Antibody Fv against a bacterial toxin: heavy-chain and light-chain substitutions

The target is a bacterial protein catalogued simply as Toxin.

Target sequence: MADYRLSRLALADLKAIALYTRQTWGLAQAQQYLAELEEMILRLASNSHLGRACDEIRKGYRRIEQRRHVLFYRVRRSSRSAQSETVEIIRILHARMLPGEHLGEE

Starting design, an antibody Fv numbered sequentially along each chain: VH: EVQLVESGGGLVQPGGSLRLSCAASGFTTRFEQTHWVRQAPGKGLEWVAYIFRSVGEIYYADSVKGRFTISADTSKNTAYLQMNSLRAEDTAVYYCARTGFILLGDALAYWGQGTLVTVSS VL: DIQMTQSPSSLSASVGDRVTITCRASQSIGNYLAWYQQKPGKAPKLLIYSASSLQSGVPSRFSGSRSGTDFTLTISSLQPEDFATYYCQQDLSDSRTFGQGTKVEIK

Backbone model:
């Protein structure tokens, strides 16, 4: 099972989550929460079908919840290797956000 | 605590190759960048390359572009610098370094102790 | 590439002196500048990030500031352990260039 990649928007989402969490609960909690998000991302890289399909939002997208956030991702495969699967994290949105307003097209 | 340990340095003839490794340990996320920085004897610091694996970005200094390749293996928490077509001016101590927590910017918060590469006939 | 020019190249100072080292960027880099300390035979150590933010564990006698493209590292009261070489580095562009260094020696 493969590697993962963050979109630039997902990286920005992580920075925003870290900032908010630090401001609200302090640096140690921000570090812990981001570590938990990474653990979920690594689990997705190991088993990309852990989340549910959400084609109703965007074809080919999947989602999984981690505490107060939802990770939106897709699976990319290299044409050069059948074992070269990459889980691409598209966005990491607060669970109360409307997904259609924040998800871009492929 | 993140610890970085470089290995793979040594003596090599001009035109030769070496592969450096940077093994990381500690409780870090994988959202940081890994850099190689070198220092020739008696000289200042020279940035060589970085990899930002989580977003798939790699950049090289012009002095090494085309000759050096940086890579990472997340399963081993290890970054590599493949150095080909080595020249005498590549003689240096090679440090690996990493950025810190995502909110601390791209400054190099963690450094290894370095591995010496000597390119001499 | 963004060039980073440090001054002076070296200086001599006594314990207790106020020491100022400057670094000039060849173009605007905002606050994307870091300062490092290096002692002979040792790896560099991060002192200041984002131009003026003190890294954890670094004594408060160290401070950084910016005026336009000019950056300053100040040691308010030099201590014996501060004799070292200091480097700036821009981290705005992908090339991450260092200044040439400033050696601080005991007078």
């Amino acid at each position: 099972m493969a590697d993962y990649r963050l979109s630039r928007l997902a990286l920005a989402d992580l920075k925003a989550i870290a900032l908010y969490t630090r401001q609200t609960w302090g640096l140690a909690q921000a570090q812990q929460y981001l570590a938990e998000l990474e653990e979920m991302i690594l689990r997705l890289a190991s088993n990309s079908h852990l989340g549910r399909a959400c084609d109703e939002i965007r074809k080919g997208y999947r989602r999984i919840e981690q505490r107060r956030h939802v990770l939106f991702y897709r699976v990319r495969r290299s044409s050069r290797s059948a074992q070269s699967e990459t889980v691409e994290i598209i966005r990491i949105l607060h669970a109360r956000m409307l997904p259609g307003e924040h998800l871009g097209e492929e | 605590e993140v610890q970085l340990v470089e290995s793979g340095g040594g003596l090599v003839q001009p035109g030769g190759s070496l592969r450096l490794s940077c093994a990381a340990s500690g409780f870090t996320t994988r959202f940081e960048q890994t850099h190689w920085v070198r220092q020739a004897p008696g000289k200042g610091l020279e940035w060589v390359a970085y990899i930002f694996r989580s977003v798939g970005e790699i950049y090289y200094a012009d002095s090494v572009k085309g000759r050096f390749t940086i890579s990472a293996d997340t399963s081993k928490n290890t970054a590599y610098l493949q150095m080909n077509s080595l020249r005498a001016e590549d003689t240096a101590v090679y440090y690996c370094a990493r950025t810190g927590f995502i909110l601390l910017g791209d400054a190099l918060a963690y450094w290894g102790q370095g591995t010496l590469v000597t390119v001499s006939s | 590439d963004i060039q980073m020019t440090q001054s002076p190249s070296s200086l001599s100072a006594s314990v207790g002196d106020r020491v100022t080292i400057t670094c000039r960027a060849s173009q605007s880099i905002g606050n994307y500048l870091a300062w490092y300390q290096q002692k002979p035979g040792k790896a560099p150590k991060l002192l200041i990030y984002s131009a003026s933010s003190l890294q954890s564990g670094v004594p408060s006698r160290f401070s950084g500031s910016r005026s336009g493209t000019d950056f300053t590292l100040t040691i308010s009261s030099l201590q014996p352990e501060d004799f070292a070489t200091y480097y700036c580095q821009q981290d705005l562009s992908d090339s991450r260039t260092f200044g040439q260094g400033t050696k601080v020696e005991i007078k």

Every structure and every change in binding described here comes from computer modelling; nothing has been measured in a lab.

The first design makes one substitution, heavy-chain L to I at position 103, in CDR-H3. In the starting design, L103 packs against the target's A18, L19 and R22. This is a substitution that is predicted to leave binding alone, so the working design stays as it was. I103 keeps all three contacts and adds the target's K15. The likely reason is similarity: leucine and isoleucine are both greasy and equal in size.

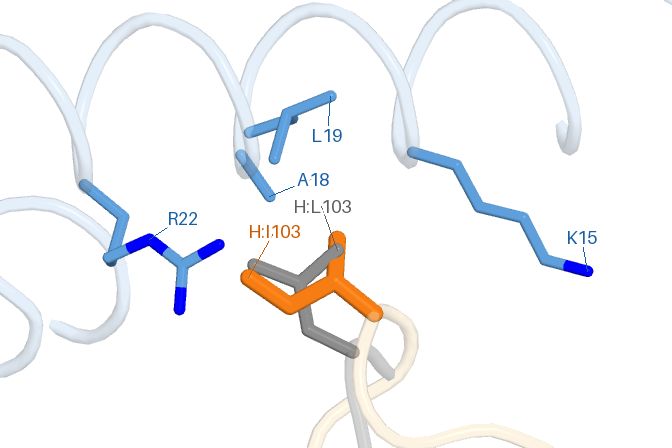
Heavy-chain L103I in close-up, with the old side chain in gray, the new one in orange and the target's K15, A18, L19 and R22 in blue. Only one of the repeated predictions is pictured each time, with dashes for its possible hydrogen bonds; some don't hold up in repeat predictions, and the text doesn't count them.

The next design carries heavy-chain E to Y at position 57, in CDR-H2. E57 forms a salt bridge with the target's R8. Here's what the substitution does to this binder: it lowers the predicted affinity, and the working design is kept. Y57 has no steady contact with the target. Tyrosine carries no negative charge, so it probably cannot replace the pairing with R8.

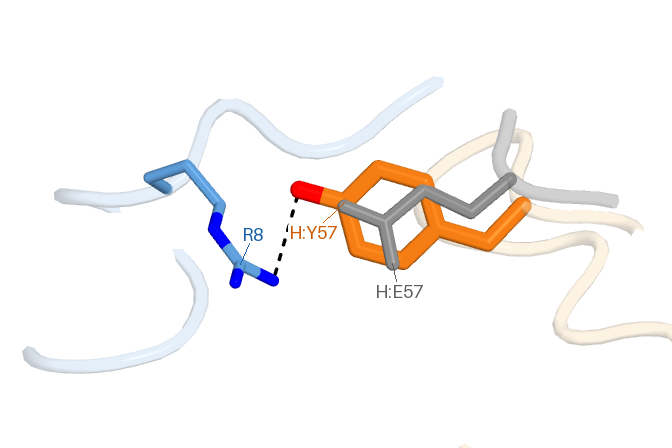
Heavy-chain E57Y in close-up, with the target's R8.

Three heavy-chain substitutions come together next: R to K at position 30 and F to M at position 31, both in CDR-H1, and R to Y at position 53 in CDR-H2. R30 makes a salt bridge and a backbone hydrogen bond to the target's E38. F31 packs on L6, L14, E38 and I41, and R53 forms a salt bridge with D3. Put simply, the trio makes this binder stick to the target less tightly, by prediction, and the working design is unchanged. K30 now pairs with D3 instead of E38, M31 no longer reaches I41, and Y53 hydrogen-bonds to D3 and packs on R5. Nearby, F101 gives up A18 and L27. The lost packing may explain the drop, but the design cannot say which substitution is responsible.

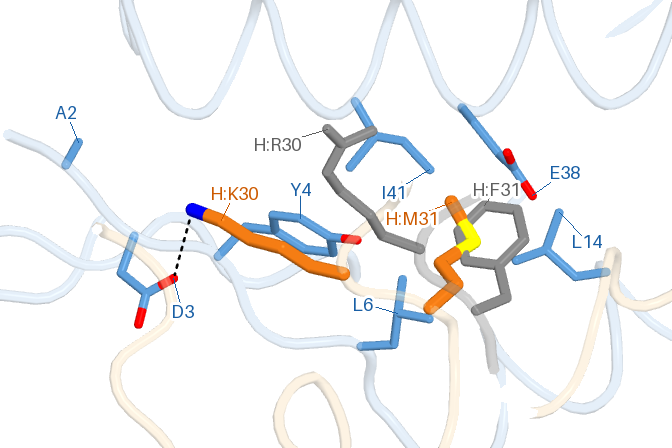
Heavy-chain R30K and F31M in close-up, with the target's A2, D3, Y4, L6, L14, E38 and I41.

Position 103 comes up again, this time as heavy-chain L to W. As before, L103 sits against the target's A18, L19 and R22. The interaction made by the W103 variant is predicted to lose strength against the working design, which is kept. W103 packs only on R22, and neighbouring F101 loses its contact with A18. The tryptophan is probably too large for a spot that takes leucine or isoleucine.

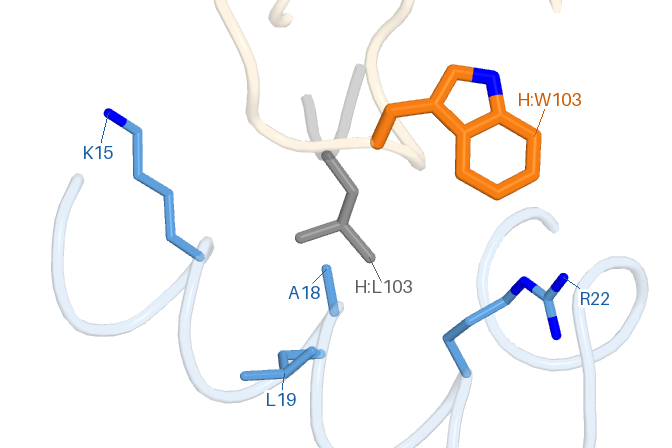
Heavy-chain L103W in close-up, with the target's K15, A18, L19 and R22.

Now heavy-chain F to M at position 101, in CDR-H3. F101 has the widest packing in the starting design, covering the target's A18, L27, A30, Q31 and L34. This is a substitution that is expected to worsen binding, so F101 stays in the working design. M101 keeps only the contact with Q31. Methionine is greasy but has no aromatic ring, and it seems unable to fill the same space.

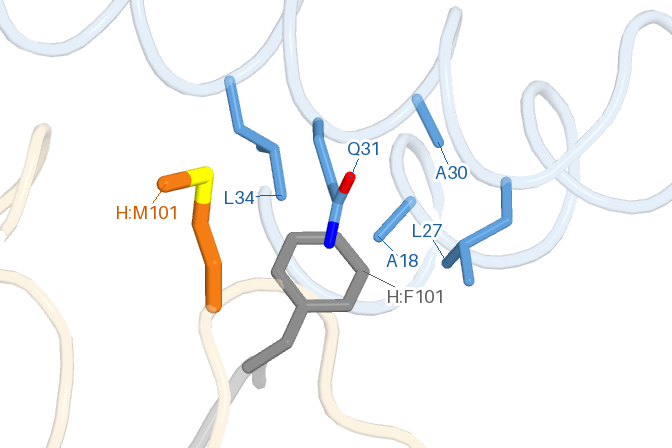
Heavy-chain F101M in close-up, with the target's A18, L27, A30, Q31 and L34.

The next design has heavy-chain V to W at position 55, in CDR-H2, where V55 packs on the target's L11. Here's what that does to this binder: it lowers the predicted affinity by a large margin, and the working design stands. The model does not settle on a reliable placement for this variant, so no new contacts can be read from it. Tryptophan is far bigger than valine, and crowding is a plausible cause.

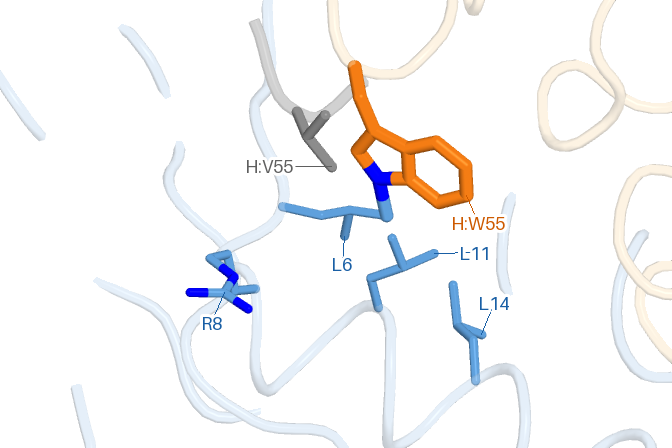
Heavy-chain V55W in close-up, with the target's L6, R8, L11 and L14.

Another heavy-chain trio follows: F to M at position 52 and E to Y at position 57, both in CDR-H2, with I to V at position 102 in CDR-H3. F52 packs on the target's L11, E57 pairs with R8, and I102 packs on L14 and K15. Put simply, the trio makes this binder stick to the target much less tightly, by prediction, and none of it is carried forward. The modelled placement is again unreliable. Losing the charge at position 57 may contribute, since Y57 is also predicted to hurt on its own, but the shares of M52 and V102 stay unknown.

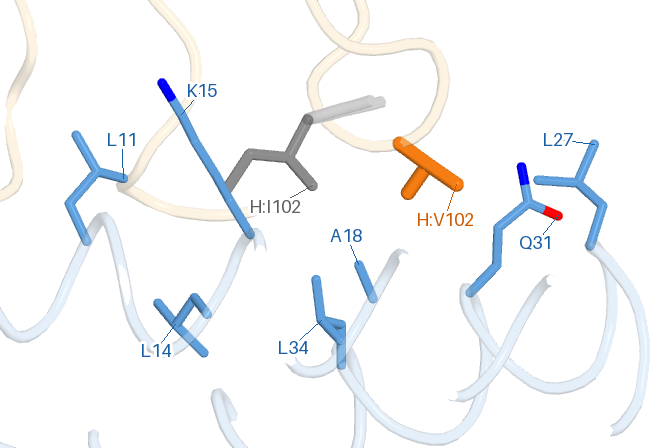
Heavy-chain I102V, with the variant laid onto the earlier design's pose, beside the target's L11, L14, K15, A18, L27, Q31 and L34.

Next is heavy-chain S to M at position 54, in CDR-H2. S54 packs on the target's Y4 and L6, and its backbone hydrogen-bonds with the backbone of L6. The interaction made by the M54 variant is predicted to lose strength against the working design, which remains in place. The backbone bond and the Y4 contact survive, but M54 does not pack on L6, and F31 loses L6 too. The longer side chain probably fits poorly here.

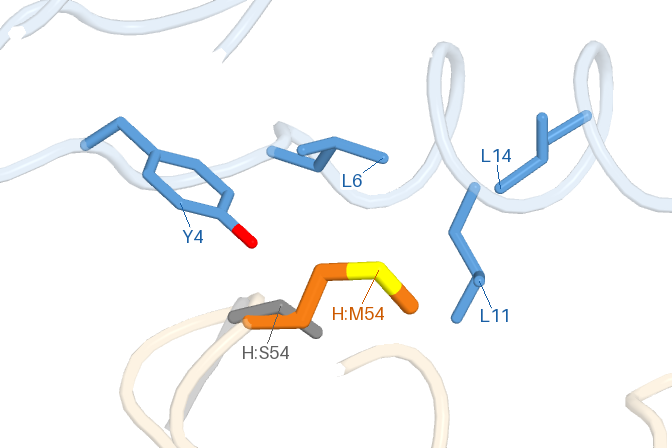
Heavy-chain S54M in close-up, with the target's Y4, L6, L11 and L14.

This design combines heavy-chain T to L at position 29 in CDR-H1 with S to W at position 54 and G to Y at position 56 in CDR-H2. T29 packs on the target's A35, S54 makes the contacts with Y4 and L6 just described, and G56 only grazes R5. It is a combination that is predicted to worsen binding, so the working design is kept. Yet the contacts grow: L29 adds L34, W54 keeps everything S54 had, and Y56 hydrogen-bonds to D3 and packs on R5. The contacts do not explain the result, and the three substitutions cannot be told apart.

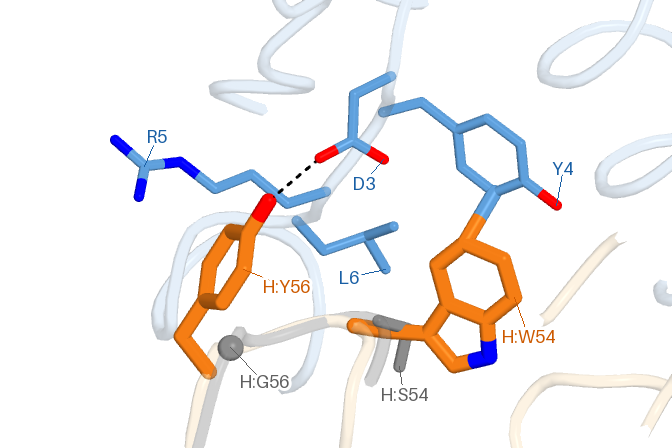
Heavy-chain S54W and G56Y in close-up, with the target's D3, Y4, R5 and L6.

Position 54 is then changed from S to A, again in the heavy chain, with S54 still packing on the target's Y4 and L6 and sharing its backbone bond with L6. Here's what that does to this binder: it raises the predicted affinity, and A54 becomes part of the working design. A54 keeps the backbone bond and the L6 contact but gives up Y4. In CDR-H1, F27 now packs on Q31 and A35, and T29 on E38, while F31 loses I41 and R53 loses its salt bridge with D3. A small, nonpolar side chain probably suits the greasy L6 better than serine.

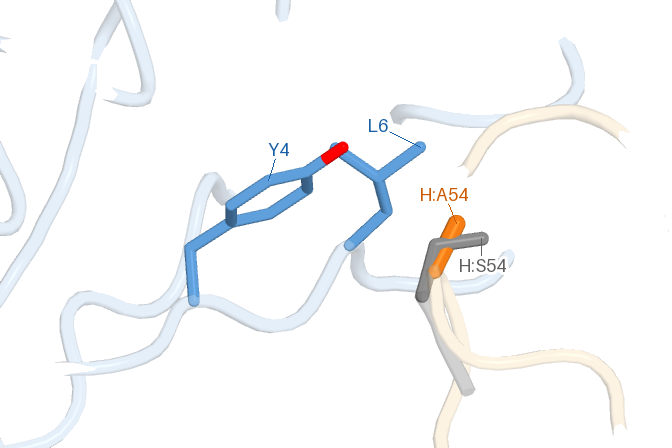
Heavy-chain S54A in close-up, with the target's Y4 and L6.

On top of A54, the next design brings in three heavy-chain substitutions: R to V at position 53, F to L at position 101 and I to V at position 102. In the working design R53 only grazes the target's D3, Y4 and R5. F101 packs on A18, L27, A30, Q31 and L34, and I102 on K15 and L34. Put simply, the trio makes this binder stick to the target less tightly, by prediction, and A54 alone is kept. V53 makes no steady contact, L101 holds only L34, and V102 shifts to A18, R22 and L27. F27 also loses Q31 and A35. The smaller, non-aromatic L101 may well be part of the cause, though the design does not isolate it.

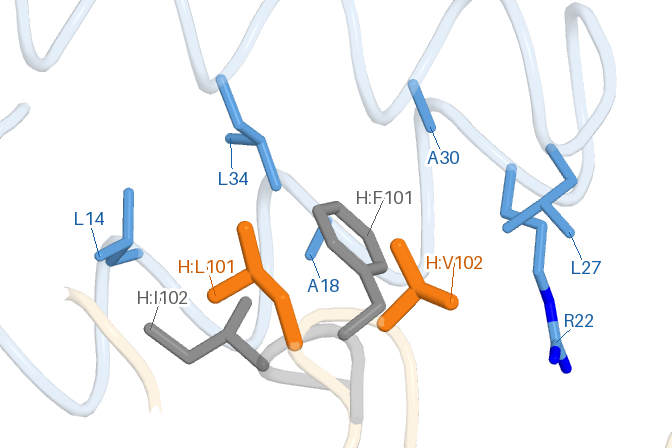
Heavy-chain F101L and I102V, with the old binder laid onto the new pose, beside the target's L14, A18, R22, L27, A30 and L34.

Three more heavy-chain substitutions are made together: V to A at position 55, E to D at position 57 and F to M at position 101. V55 now packs on the target's L6 and L11, E57 pairs with R8, and F101 has its five packing partners. The interaction made by this triple variant is predicted to lose a great deal of strength against the working design, which is unchanged. No dependable placement emerges, so there are no contacts to compare. M101 is also predicted to hurt when tried singly, but what A55 and D57 add is unclear.

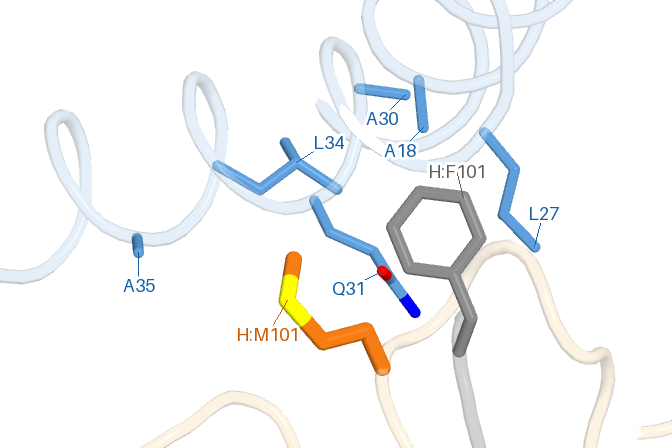
Heavy-chain F101M in close-up, with the target's A18, L27, A30, Q31, L34 and A35.

The next design spans both chains: heavy-chain V to N at position 55, heavy-chain T to I at position 99 in CDR-H3, and light-chain R to Y at position 96 in CDR-L3. V55 packs on the target's L6 and L11, while heavy-chain T99 and light-chain R96 have no steady contact with the target. This is a combination that is expected to worsen binding severely, and the working design is kept. The pose is too uncertain to read. Polar asparagine is a poor match for two leucines, which may matter, but the other two substitutions cannot be ruled out.

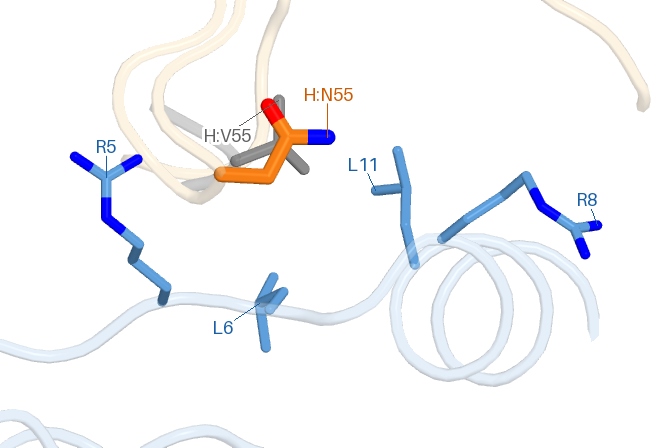
Heavy-chain V55N in close-up, with the target's R5, L6, R8 and L11.

Heavy-chain R to V at position 53 is now made alone. R53 lies only loosely against the target's D3, Y4 and R5. Here's what the substitution does to this binder: it keeps the predicted affinity about the same, so R53 stays in the working design. V53 merely grazes R5. With so little contact at this position to begin with, there is probably little to lose.

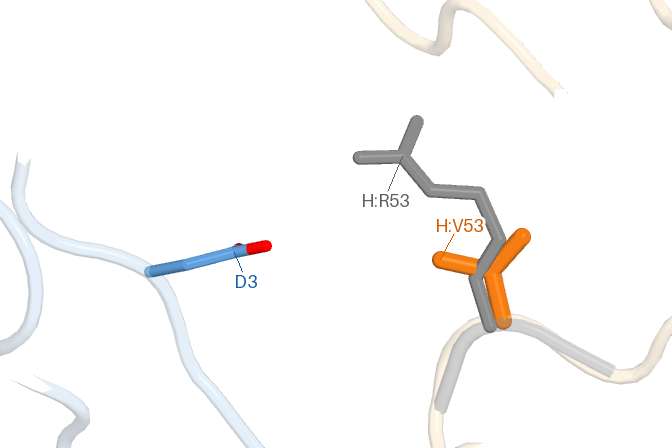
Heavy-chain R53V in close-up, with the target's D3.

Heavy-chain L to P at position 103 comes next, with L103 packing on the target's A18, L19 and R22. Put simply, it makes this binder stick to the target less tightly, by prediction, and L103 is kept. P103 holds only R22, and F101 loses Q31. Proline is smaller and more rigid than leucine, which probably leaves this greasy contact underfilled.

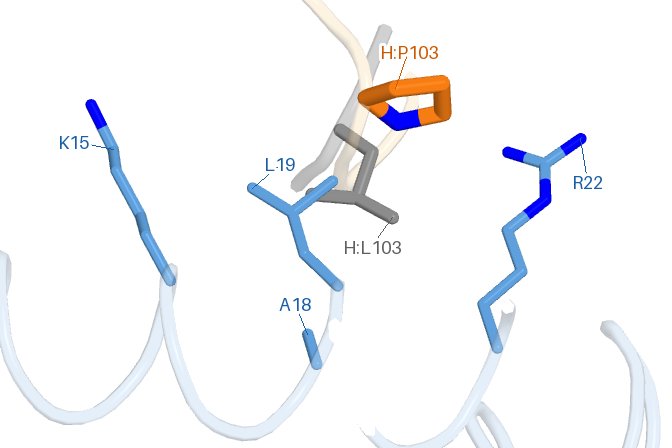
Heavy-chain L103P in close-up, with the target's K15, A18, L19 and R22.

Next is heavy-chain V to Q at position 55, where V55 packs on the target's L6 and L11. The interaction made by the Q55 variant is predicted to lose strength against the working design, and V55 remains. Q55 gains a hydrogen bond to the backbone of S7 and keeps L11, but loses L6. The new bond apparently does not make up for placing a polar side chain among leucines.

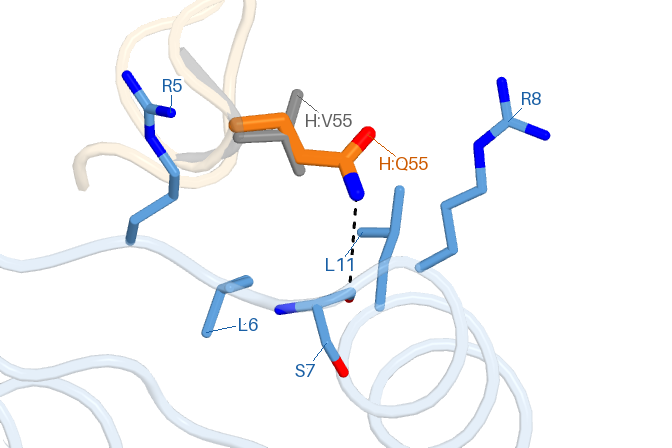
Heavy-chain V55Q in close-up, with the target's R5, L6, S7, R8 and L11.

This design joins heavy-chain F to H at position 52 in CDR-H2 with I to T at position 102 and L to E at position 104, both in CDR-H3. F52 packs on the target's L11, I102 on K15 and L34, and L104 has no steady contact. This is a combination that is predicted to improve binding, and all three substitutions join the working design. H52 still packs on L11, T102 hydrogen-bonds to R22 and packs on R22 and L27, and E104 just brushes K15 and L19. F101 moves onto L11 and L14, giving up L27, A30 and Q31, and F31 regains I41. The polar T102 may help by bonding with R22, but the gain belongs to the three together.

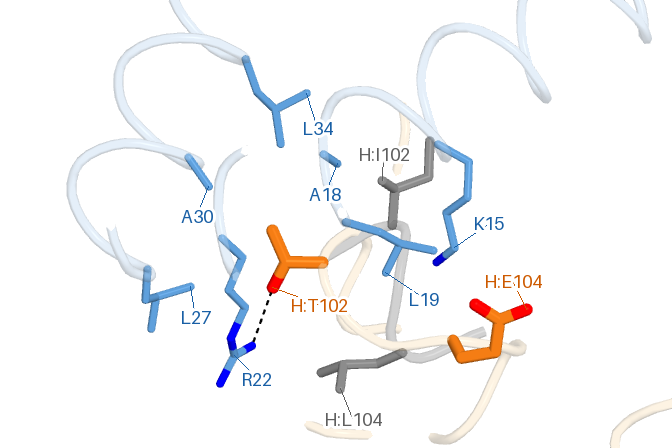
Heavy-chain I102T and L104E, with the old binder laid onto the new pose, beside the target's K15, A18, L19, R22, L27, A30 and L34.

The overall best is this last design, which carries heavy-chain H52, A54, T102 and E104 and is predicted to bind far better than the starting design.

Best design: VH: EVQLVESGGGLVQPGGSLRLSCAASGFTTRFEQTHWVRQAPGKGLEWVAYIHRAVGEIYYADSVKGRFTISADTSKNTAYLQMNSLRAEDTAVYYCARTGFTLEGDALAYWGQGTLVTVSS VL: DIQMTQSPSSLSASVGDRVTITCRASQSIGNYLAWYQQKPGKAPKLLIYSASSLQSGVPSRFSGSRSGTDFTLTISSLQPEDFATYYCQQDLSDSRTFGQGTKVEIK

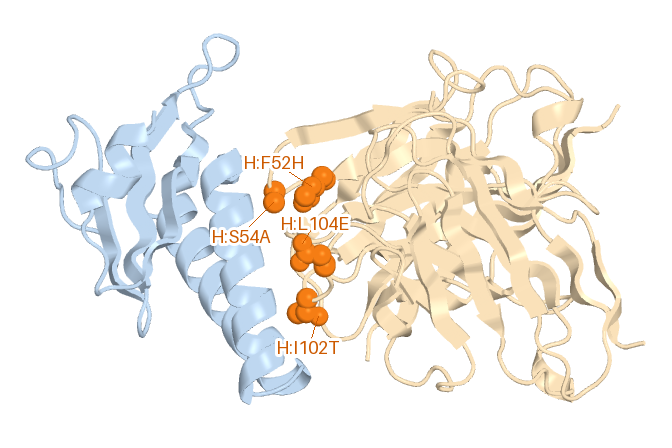
The whole complex, with the target in pale blue, the binder in pale orange and the side chains that differ from the starting design as orange spheres.

What the predictions favor is a heavy-chain surface that is greasy in the middle and charged at the edges; the light chain makes no listed contact. Position 101 wants phenylalanine, which in the best design packs on the target's L11, L14, K15, A18 and L34. Methionine is predicted to be worse there, and leucine appears only in a losing combination. Position 103 accepts leucine or isoleucine, but not tryptophan or proline. Position 55 wants valine against L6 and L11: tryptophan and glutamine are both predicted to hurt, and alanine and asparagine fare badly in combinations. Position 54 wants something small, with alanine ahead of serine and methionine behind.

Charge matters most clearly at position 57, where glutamate faces the target's R8 and tyrosine is a poor substitute. Aspartate is tried only alongside other changes, so its own effect is unknown. Position 53 is forgiving, since valine does about as well as arginine. In CDR-H1, keeping R30 and F31 is the cautious choice, because K30 and M31 are tested only together and with Y53. H52, T102 and E104 are favored as a set, with no evidence on which one matters most.

The things to avoid are oversized side chains at positions 54, 55 and 103, polar ones facing L6 and L11 at position 55, and the loss of the negative charge opposite R8. Extra contacts are no guarantee either: the design with L29, W54 and Y56 gains several and is still predicted to bind less well.